The surface this nanobody covers has two neighbouring parts: a largely hydrophobic stretch of helices, and a more polar patch of strands that leads into a short loop. It belongs to a MarR-family DNA-binding transcriptional regulator from Actinomycetes. Nothing here is measured; all structures and outcomes are computed predictions.

Target sequence: MSTGRGELEAAAFAEIPQFVSATTLFQNAVADQLGVPVNDLHCLNLVSSGQAVTPTQLAECMGMTTGAVTKMLDRMQEQRLIRREHDPGDRRRVIISQLPDRLAELAELYRPMAAFLQERLAACTVDQLRFIADFAGTARDVALDQAALLRRNGKAHATRRAAAEKRERM

Starting nanobody: EVQLQASGGGLVQAGGSLRLSCAASRSIASFLMMGWYRQAPGKQRELVASIFRNGATNYPDSVKGRFAISRDNAENTVYLQMNSLKPEDTAVYYCNTIYGLFNQFWGQGTQVTVSS

Predicted complex (target, then binder):
Amino acid sequence: MSTGRGELEAAAFAEIPQFVSATTLFQNAVADQLGVPVNDLHCLNLVSSGQAVTPTQLAECMGMTTGAVTKMLDRMQEQRLIRREHDPGDRRRVIISQLPDRLAELAELYRPMAAFLQERLAACTVDQLRFIADFAGTARDVALDQAALLRRNGKAHATRRAAAEKRERM
Amino acid sequence: EVQLQASGGGLVQAGGSLRLSCAASRSIASFLMMGWYRQAPGKQRELVASIFRNGATNYPDSVKGRFAISRDNAENTVYLQMNSLKPEDTAVYYCNTIYGLFNQFWGQGTQVTVSS
């Protein structure tokens, strides 16, 4: 008899946070090798996935000010990572498009991790592949939603504290 | 694994047109990018068209306005429409895709020859 449900559940709770931490460290190393800040990689991921395609959406997803997003996009455009263009469906709207120029560099940096993932997924059954894709997609969406909630709650807490401090001085 | 099959090459006179097709063995809707590259004898392989999942396209100046990339998600196929062909467009054309953790997959080449 292999591992029981309780033991497997405990292992998942232990390993998932370590996996997240390790992938964060890896992304920092990739950014260092590309010569860009790690937020530029986060921006590329959001744009490539379609989760954020306007500067406003990027600011919201990344918890950045409009000014900070503008500076990031200026740098990324100069580095040939992205371009700005008008939305064909709404000319007032600016959208961010990824450029292919540096994809070969990214592919080379990710190659050992990509090879590992490809090998492990090739060994999976259809049901296992379905579970992995569903879990990863759901976890991504929850993580982004929860990050946004924390930022909104943090703003509300800071506003209430500032108001309370003002009343105390009066 | 992704398999890509490129077709549609051939011999055409200068000023003519060709349409290349790249059929994928699985759904192309999830691919980050699909692209067409070409390699002439003695030259490095160069990108001539790309289309990203969000529909954004890119072309180098040498082909801009003459080449158009498009995709048909229902047929799992990407196309390269090549118009106003010149002898310098003579090359082996390859399609490729990038998806997942930047995994690259390449199709076999298809020869395009443009005569004077």

Numbering runs sequentially along each chain, not by an antibody scheme. At the start, the binder's CDR2 loop meets the strands and loop, with F52 lying against target Q98, L99, P100 and L103. Its CDR3 loop sets L101 and F102 on the helices. Each design edits the parent sequence, meaning the best one so far, and is compared with it.

## Design 1: A56S and N103R

Do A56S and N103R give the binder better predicted affinity than the starting sequence has?

Result: Yes, predicted affinity improves, and both edits enter the parent sequence. In CDR2, A56 only grazes the strands, whereas serine settles against target S97. In CDR3, arginine keeps the asparagine's hydrogen bond to target Q118, and its longer chain also lies against A114. Nearby, binder N54 and N58 gain hydrogen bonds to the target backbone while R53 loses its own. Either edit could be responsible for the gain.

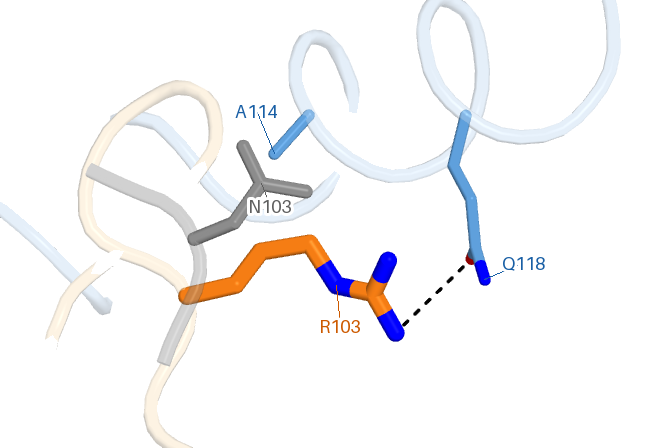
N103R beside target A114 and Q118, with the old side chain gray, the new one orange and target residues blue. These views use one predicted model apiece and draw its polar contacts as dashes; the text follows the consensus of the predictions, so the two can differ.

## Design 2: N54H and L101W

Do N54H and L101W bring about stronger predicted binding?

Result: No, predicted binding weakens sharply. Histidine trades N54's hydrogen bond to the backbone of target V47 for contact with G50. Tryptophan touches the same helical residues as the leucine, but the binder shifts and its F52 loses target L99, P100 and L103. Added bulk at either position may pry CDR2 away.

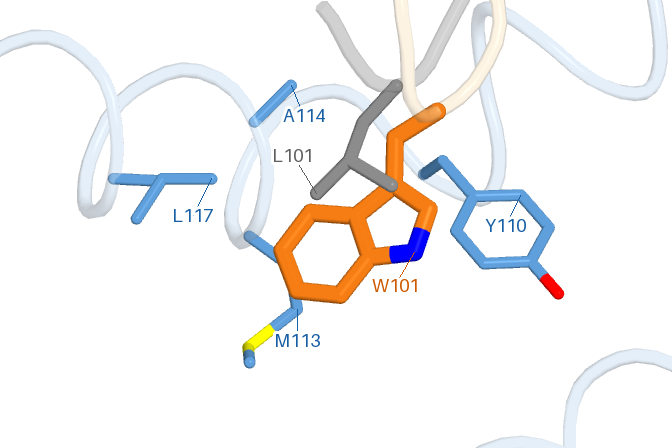
L101W with target Y110, M113, A114 and L117.

## Design 3: S56R

In what direction, if any, does S56R move predicted binding?

Result: Downward. Serine rests on target S97; arginine forms a salt bridge with target E85 but brings its positive charge close to R83. Binder N54, T57 and N58 all lose hydrogen bonds, so repulsion and crowding plausibly outweigh the salt bridge.

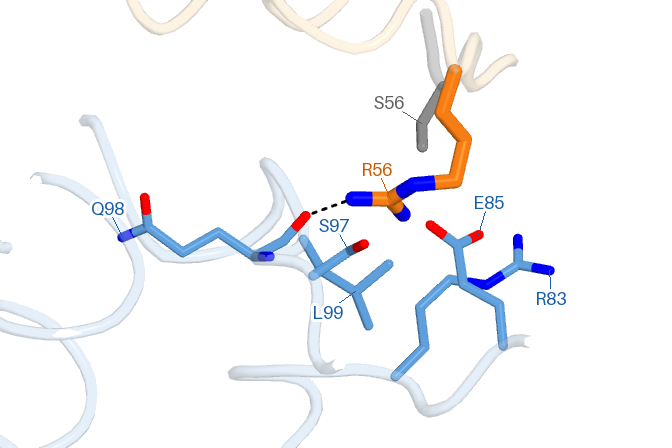
S56R with target R83, E85 and S97, the old binder overlaid on the new pose.

## Design 4: R53L and N58L

Does the variant with R53L and N58L lose or gain predicted affinity?

Result: It loses a great deal. In the parent sequence, R53 merely brushes target S48 and S49, while N58 hydrogen-bonds to target R83 and the Q98 backbone and rests on P100. A leucine side chain cannot make those bonds, a likely cost, though the variant has no reliable pose to inspect.

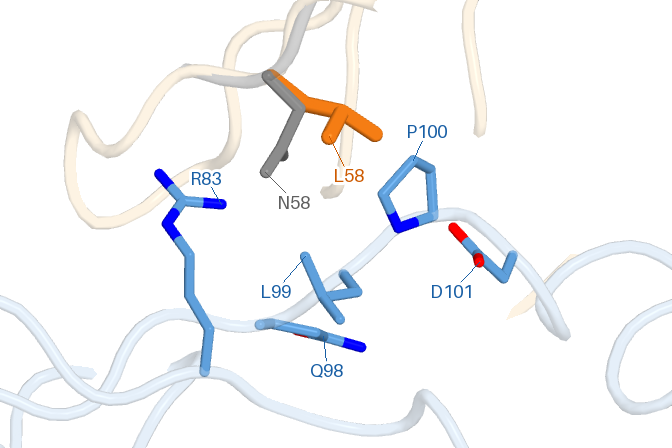
N58L overlaid on the parent pose, with target R83, Q98 and P100.

## Design 5: N54W and N58W

Would you expect N54W and N58W to loosen the binder's hold?

Result: Yes, the predicted hold loosens greatly. Both CDR2 asparagines use their small amides to hydrogen-bond with the target, and bulky tryptophans probably cannot reproduce that geometry. No dependable pose emerges, and the edits' effects cannot be separated.

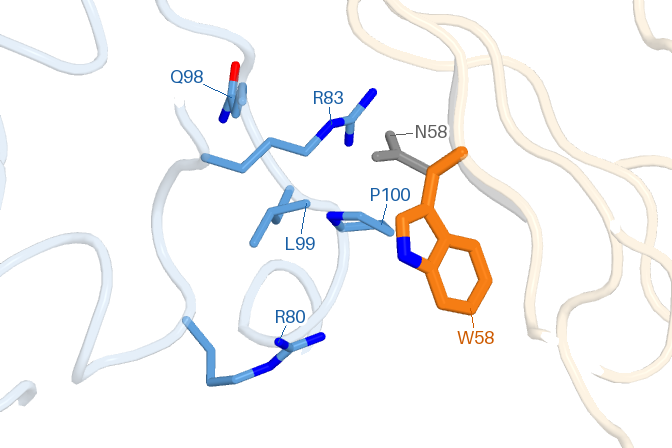
N58W overlaid on the parent pose, with target R80, R83, Q98 and P100.

## Design 6: M33F and F102W

Do M33F and F102W improve on the predicted affinity of the parent sequence?

Result: No, predicted affinity is poorer. In CDR1, F33 leans on target L103, which methionine hardly reaches. In CDR3, F102 sits among target L103, L106, A107 and Y110; tryptophan keeps only Y110 and reaches F26, M113 and L117 instead. The binder shifts, its N54 and T57 lose hydrogen bonds, and its framework L47 leaves target P100. The larger ring may not fit the original site.

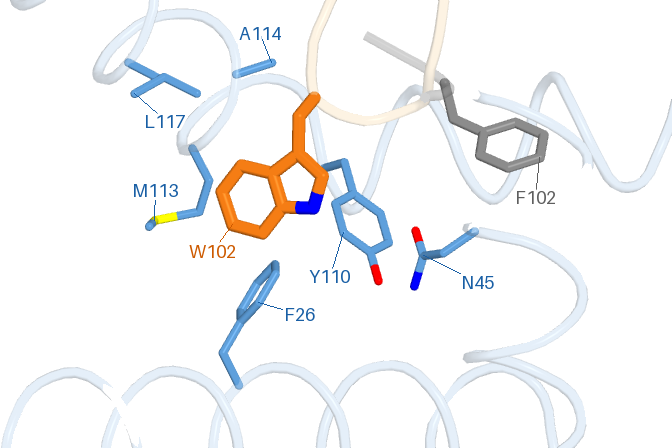
F102W with target F26, Y110, M113 and L117, the old binder overlaid on the new pose.

## Design 7: N58R and F102I

Is stronger binding predicted with N58R and F102I?

Result: No, predicted binding is far weaker. The variant cannot be placed with confidence, so the reasons are inferred. Arginine puts a positive charge where asparagine bonds to the positive target R83, and isoleucine removes the ring that lies against the helices.

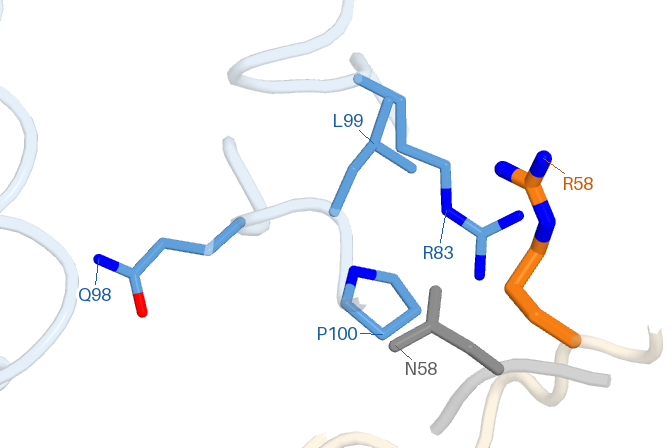
N58R with target R83, Q98, L99 and P100.

## Design 8: G100H

Which way, if at all, does G100H move predicted binding?

Result: Steeply downward. This CDR3 glycine only skims target A114, yet histidine leaves no trustworthy pose. The ring may lack room, or it may alter the loop that presents binder L101 and F102.

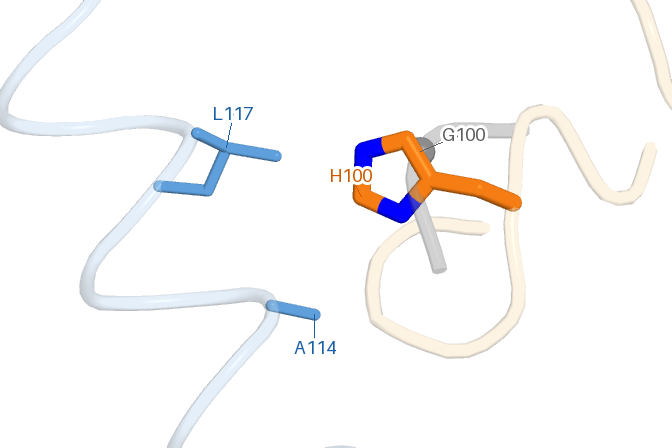
G100H overlaid on the parent pose, with target A114 and L117.

## Design 9: A29S

Does A29S cost or add predicted affinity?

Result: Neither; it is about level, and the parent sequence stays. Neither alanine nor serine makes lasting contact from this CDR1 position. Binder N54 and N58 lose their hydrogen bonds to the backbone of target V47 and Q98, which suggests those bonds matter little.

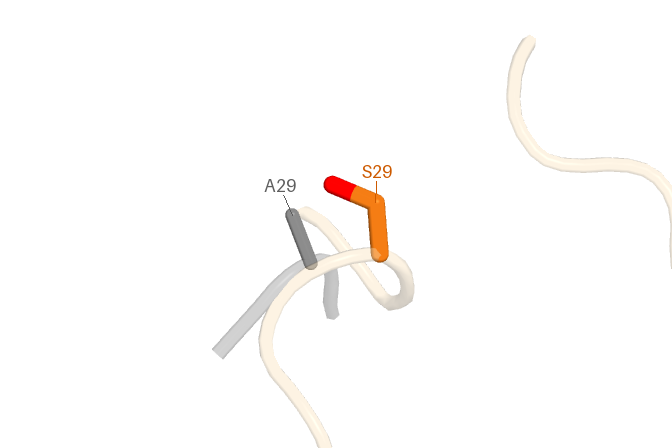
A29S, with no target residue near enough to draw.

## Design 10: S56F

Should S56F be expected to loosen the hold on the target?

Result: Yes, the modelled hold loosens. Phenylalanine keeps serine's contact with target S97 and adds E85, P88 and I95, so the contacts alone do not explain the decline. One possibility is that covering the charged E85 with a nonpolar ring is costly.

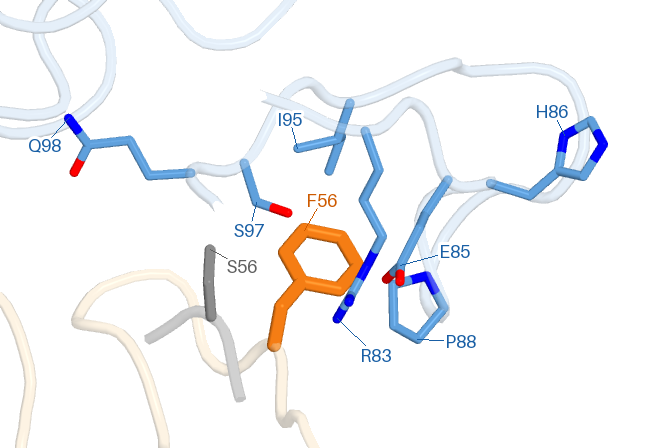
S56F with target R83, E85, P88, I95 and S97.

## Design 11: F52I and N58D

Do F52I and N58D give better predicted affinity?

Result: No, predicted affinity is much poorer, and no reliable pose remains. Isoleucine lacks the broad face that F52 lays across the target loop. Aspartate might pair with target R83, but it cannot donate a hydrogen bond as asparagine can. Either change could account for the loss.

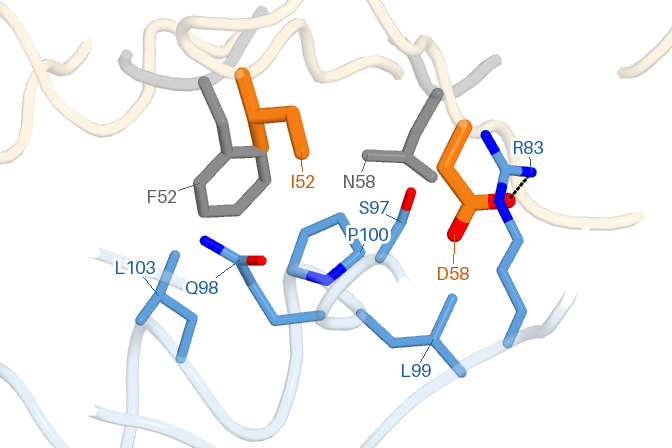
F52I and N58D with target R83, Q98, L99, P100 and L103.

## Design 12: L32I and F102Y

Do L32I and F102Y strengthen predicted binding?

Result: Yes, predicted binding is stronger, and both edits join the parent sequence. Position 32 in CDR1 stays at the fringe of the interface. Tyrosine adds a hydroxyl while keeping phenylalanine's contacts with target L103, L106, A107 and Y110. The clearer gains are in CDR2, where S56 now hydrogen-bonds to target R83 and E85, and binder R53 meets target S49. The bonds to the target V47 and Q98 backbones disappear, as does binder L101's contact with target M113. The benefit may be indirect, and neither edit can claim it alone.

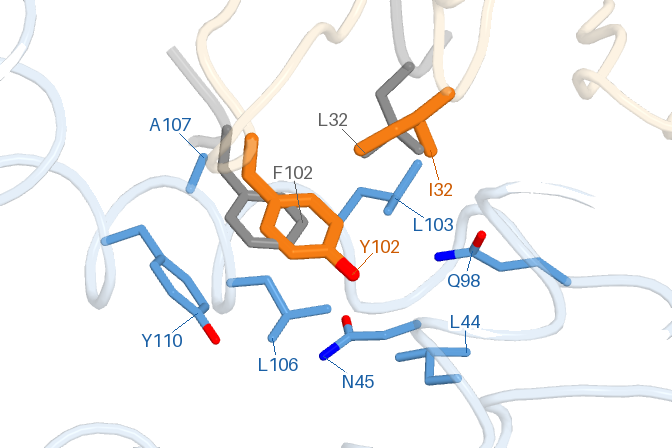
F102Y and L32I with target Q98, L103, L106, A107 and Y110.

## Design 13: S56G and Y102I

In what direction, if any, do S56G and Y102I take predicted binding?

Result: Far downward, with no dependable pose. Glycine removes the hydroxyl that bonds to target R83, E85 and S97, and isoleucine removes the ring from the helices. Both parts of the interface probably suffer.

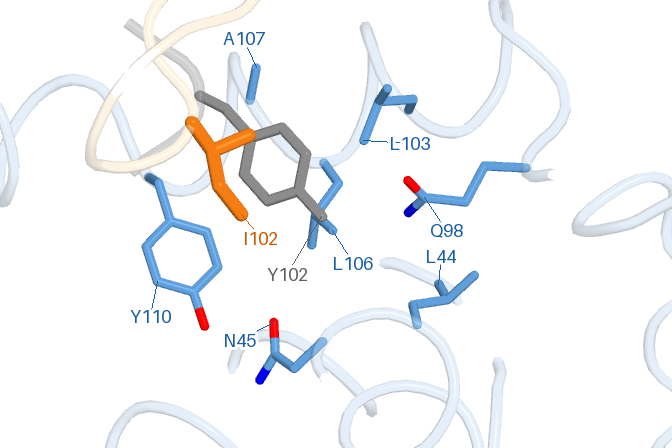
Y102I with target L103, L106, A107 and Y110.

## Design 14: G100P

Does the G100P variant lose or gain predicted affinity?

Result: It gains, and proline enters the parent sequence. Neither residue touches the target steadily, so direct contact is not the explanation. Proline restricts the backbone and may hold CDR3 in a useful shape, as histidine would not. Elsewhere, binder M33 gains contact with the target's own P100, and binder S56 loses its bond to target S97.

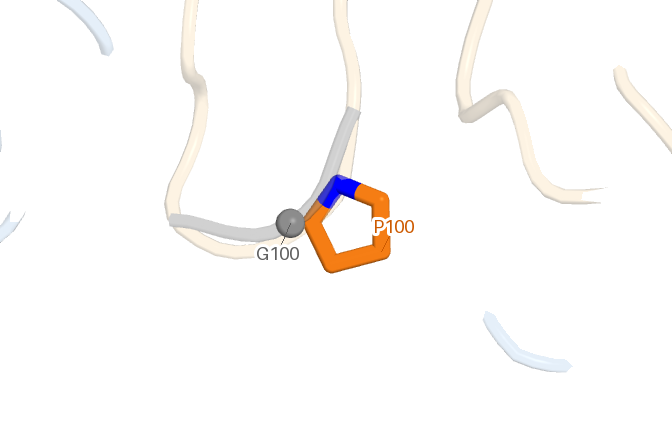
G100P, with no target residue near enough to draw.

## Design 15: Q104K

Would you expect Q104K to loosen the binder's grip?

Result: Yes, the predicted grip is far looser. This CDR3 glutamine rests against target A107, and with lysine the binder cannot be reliably placed. A charged side chain may be poorly tolerated beside that small nonpolar residue.

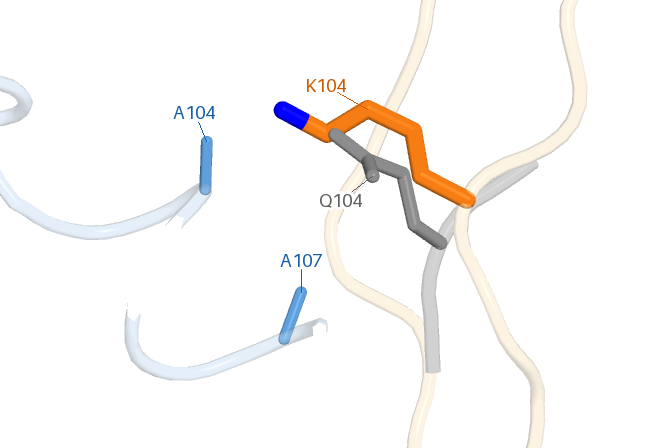
Q104K overlaid on the parent pose, with target A104 and A107.

## What this target wants

The best sequence is design 14, carrying L32I, A56S, G100P, F102Y and N103R. Its predicted binding is far better than that of the start.

Final sequence: EVQLQASGGGLVQAGGSLRLSCAASRSIASFIMMGWYRQAPGKQRELVASIFRNGSTNYPDSVKGRFAISRDNAENTVYLQMNSLKPEDTAVYYCNTIYPLYRQFWGQGTQVTVSS

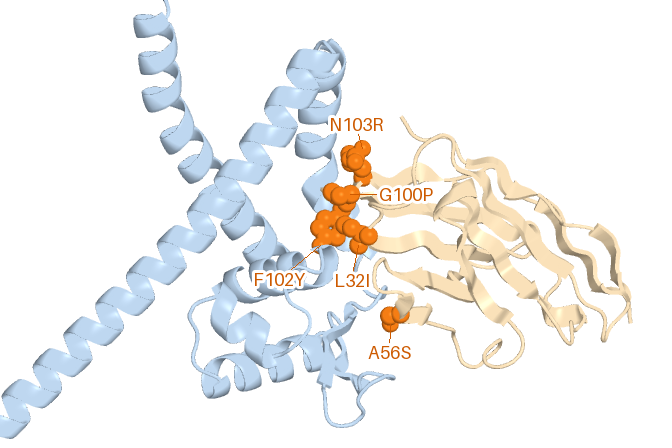
The whole final complex, with the target pale blue, the binder pale orange and side chains that differ from the start as orange spheres.

On the helices, the predictions favor a single aromatic ring at binder position 102, set among target L103, L106, A107 and Y110. Binder I98, L101, R103 and a neutral Q104 pack around it, and proline at 100 possibly steadies the loop.

On the strands and loop, they favor small polar side chains beside a hydrophobic patch. Binder S56 bonds to target R83 and E85, and binder N58 and the T57 backbone also engage R83. Binder F52, M33 and L47 cover target P100.

They argue against arginine or phenylalanine at binder position 56, histidine at 100 and lysine at 104. Every design that replaces F52, N54, N58 or L101, or puts isoleucine or tryptophan at 102, also fares worse, although each of those changes comes paired with another edit.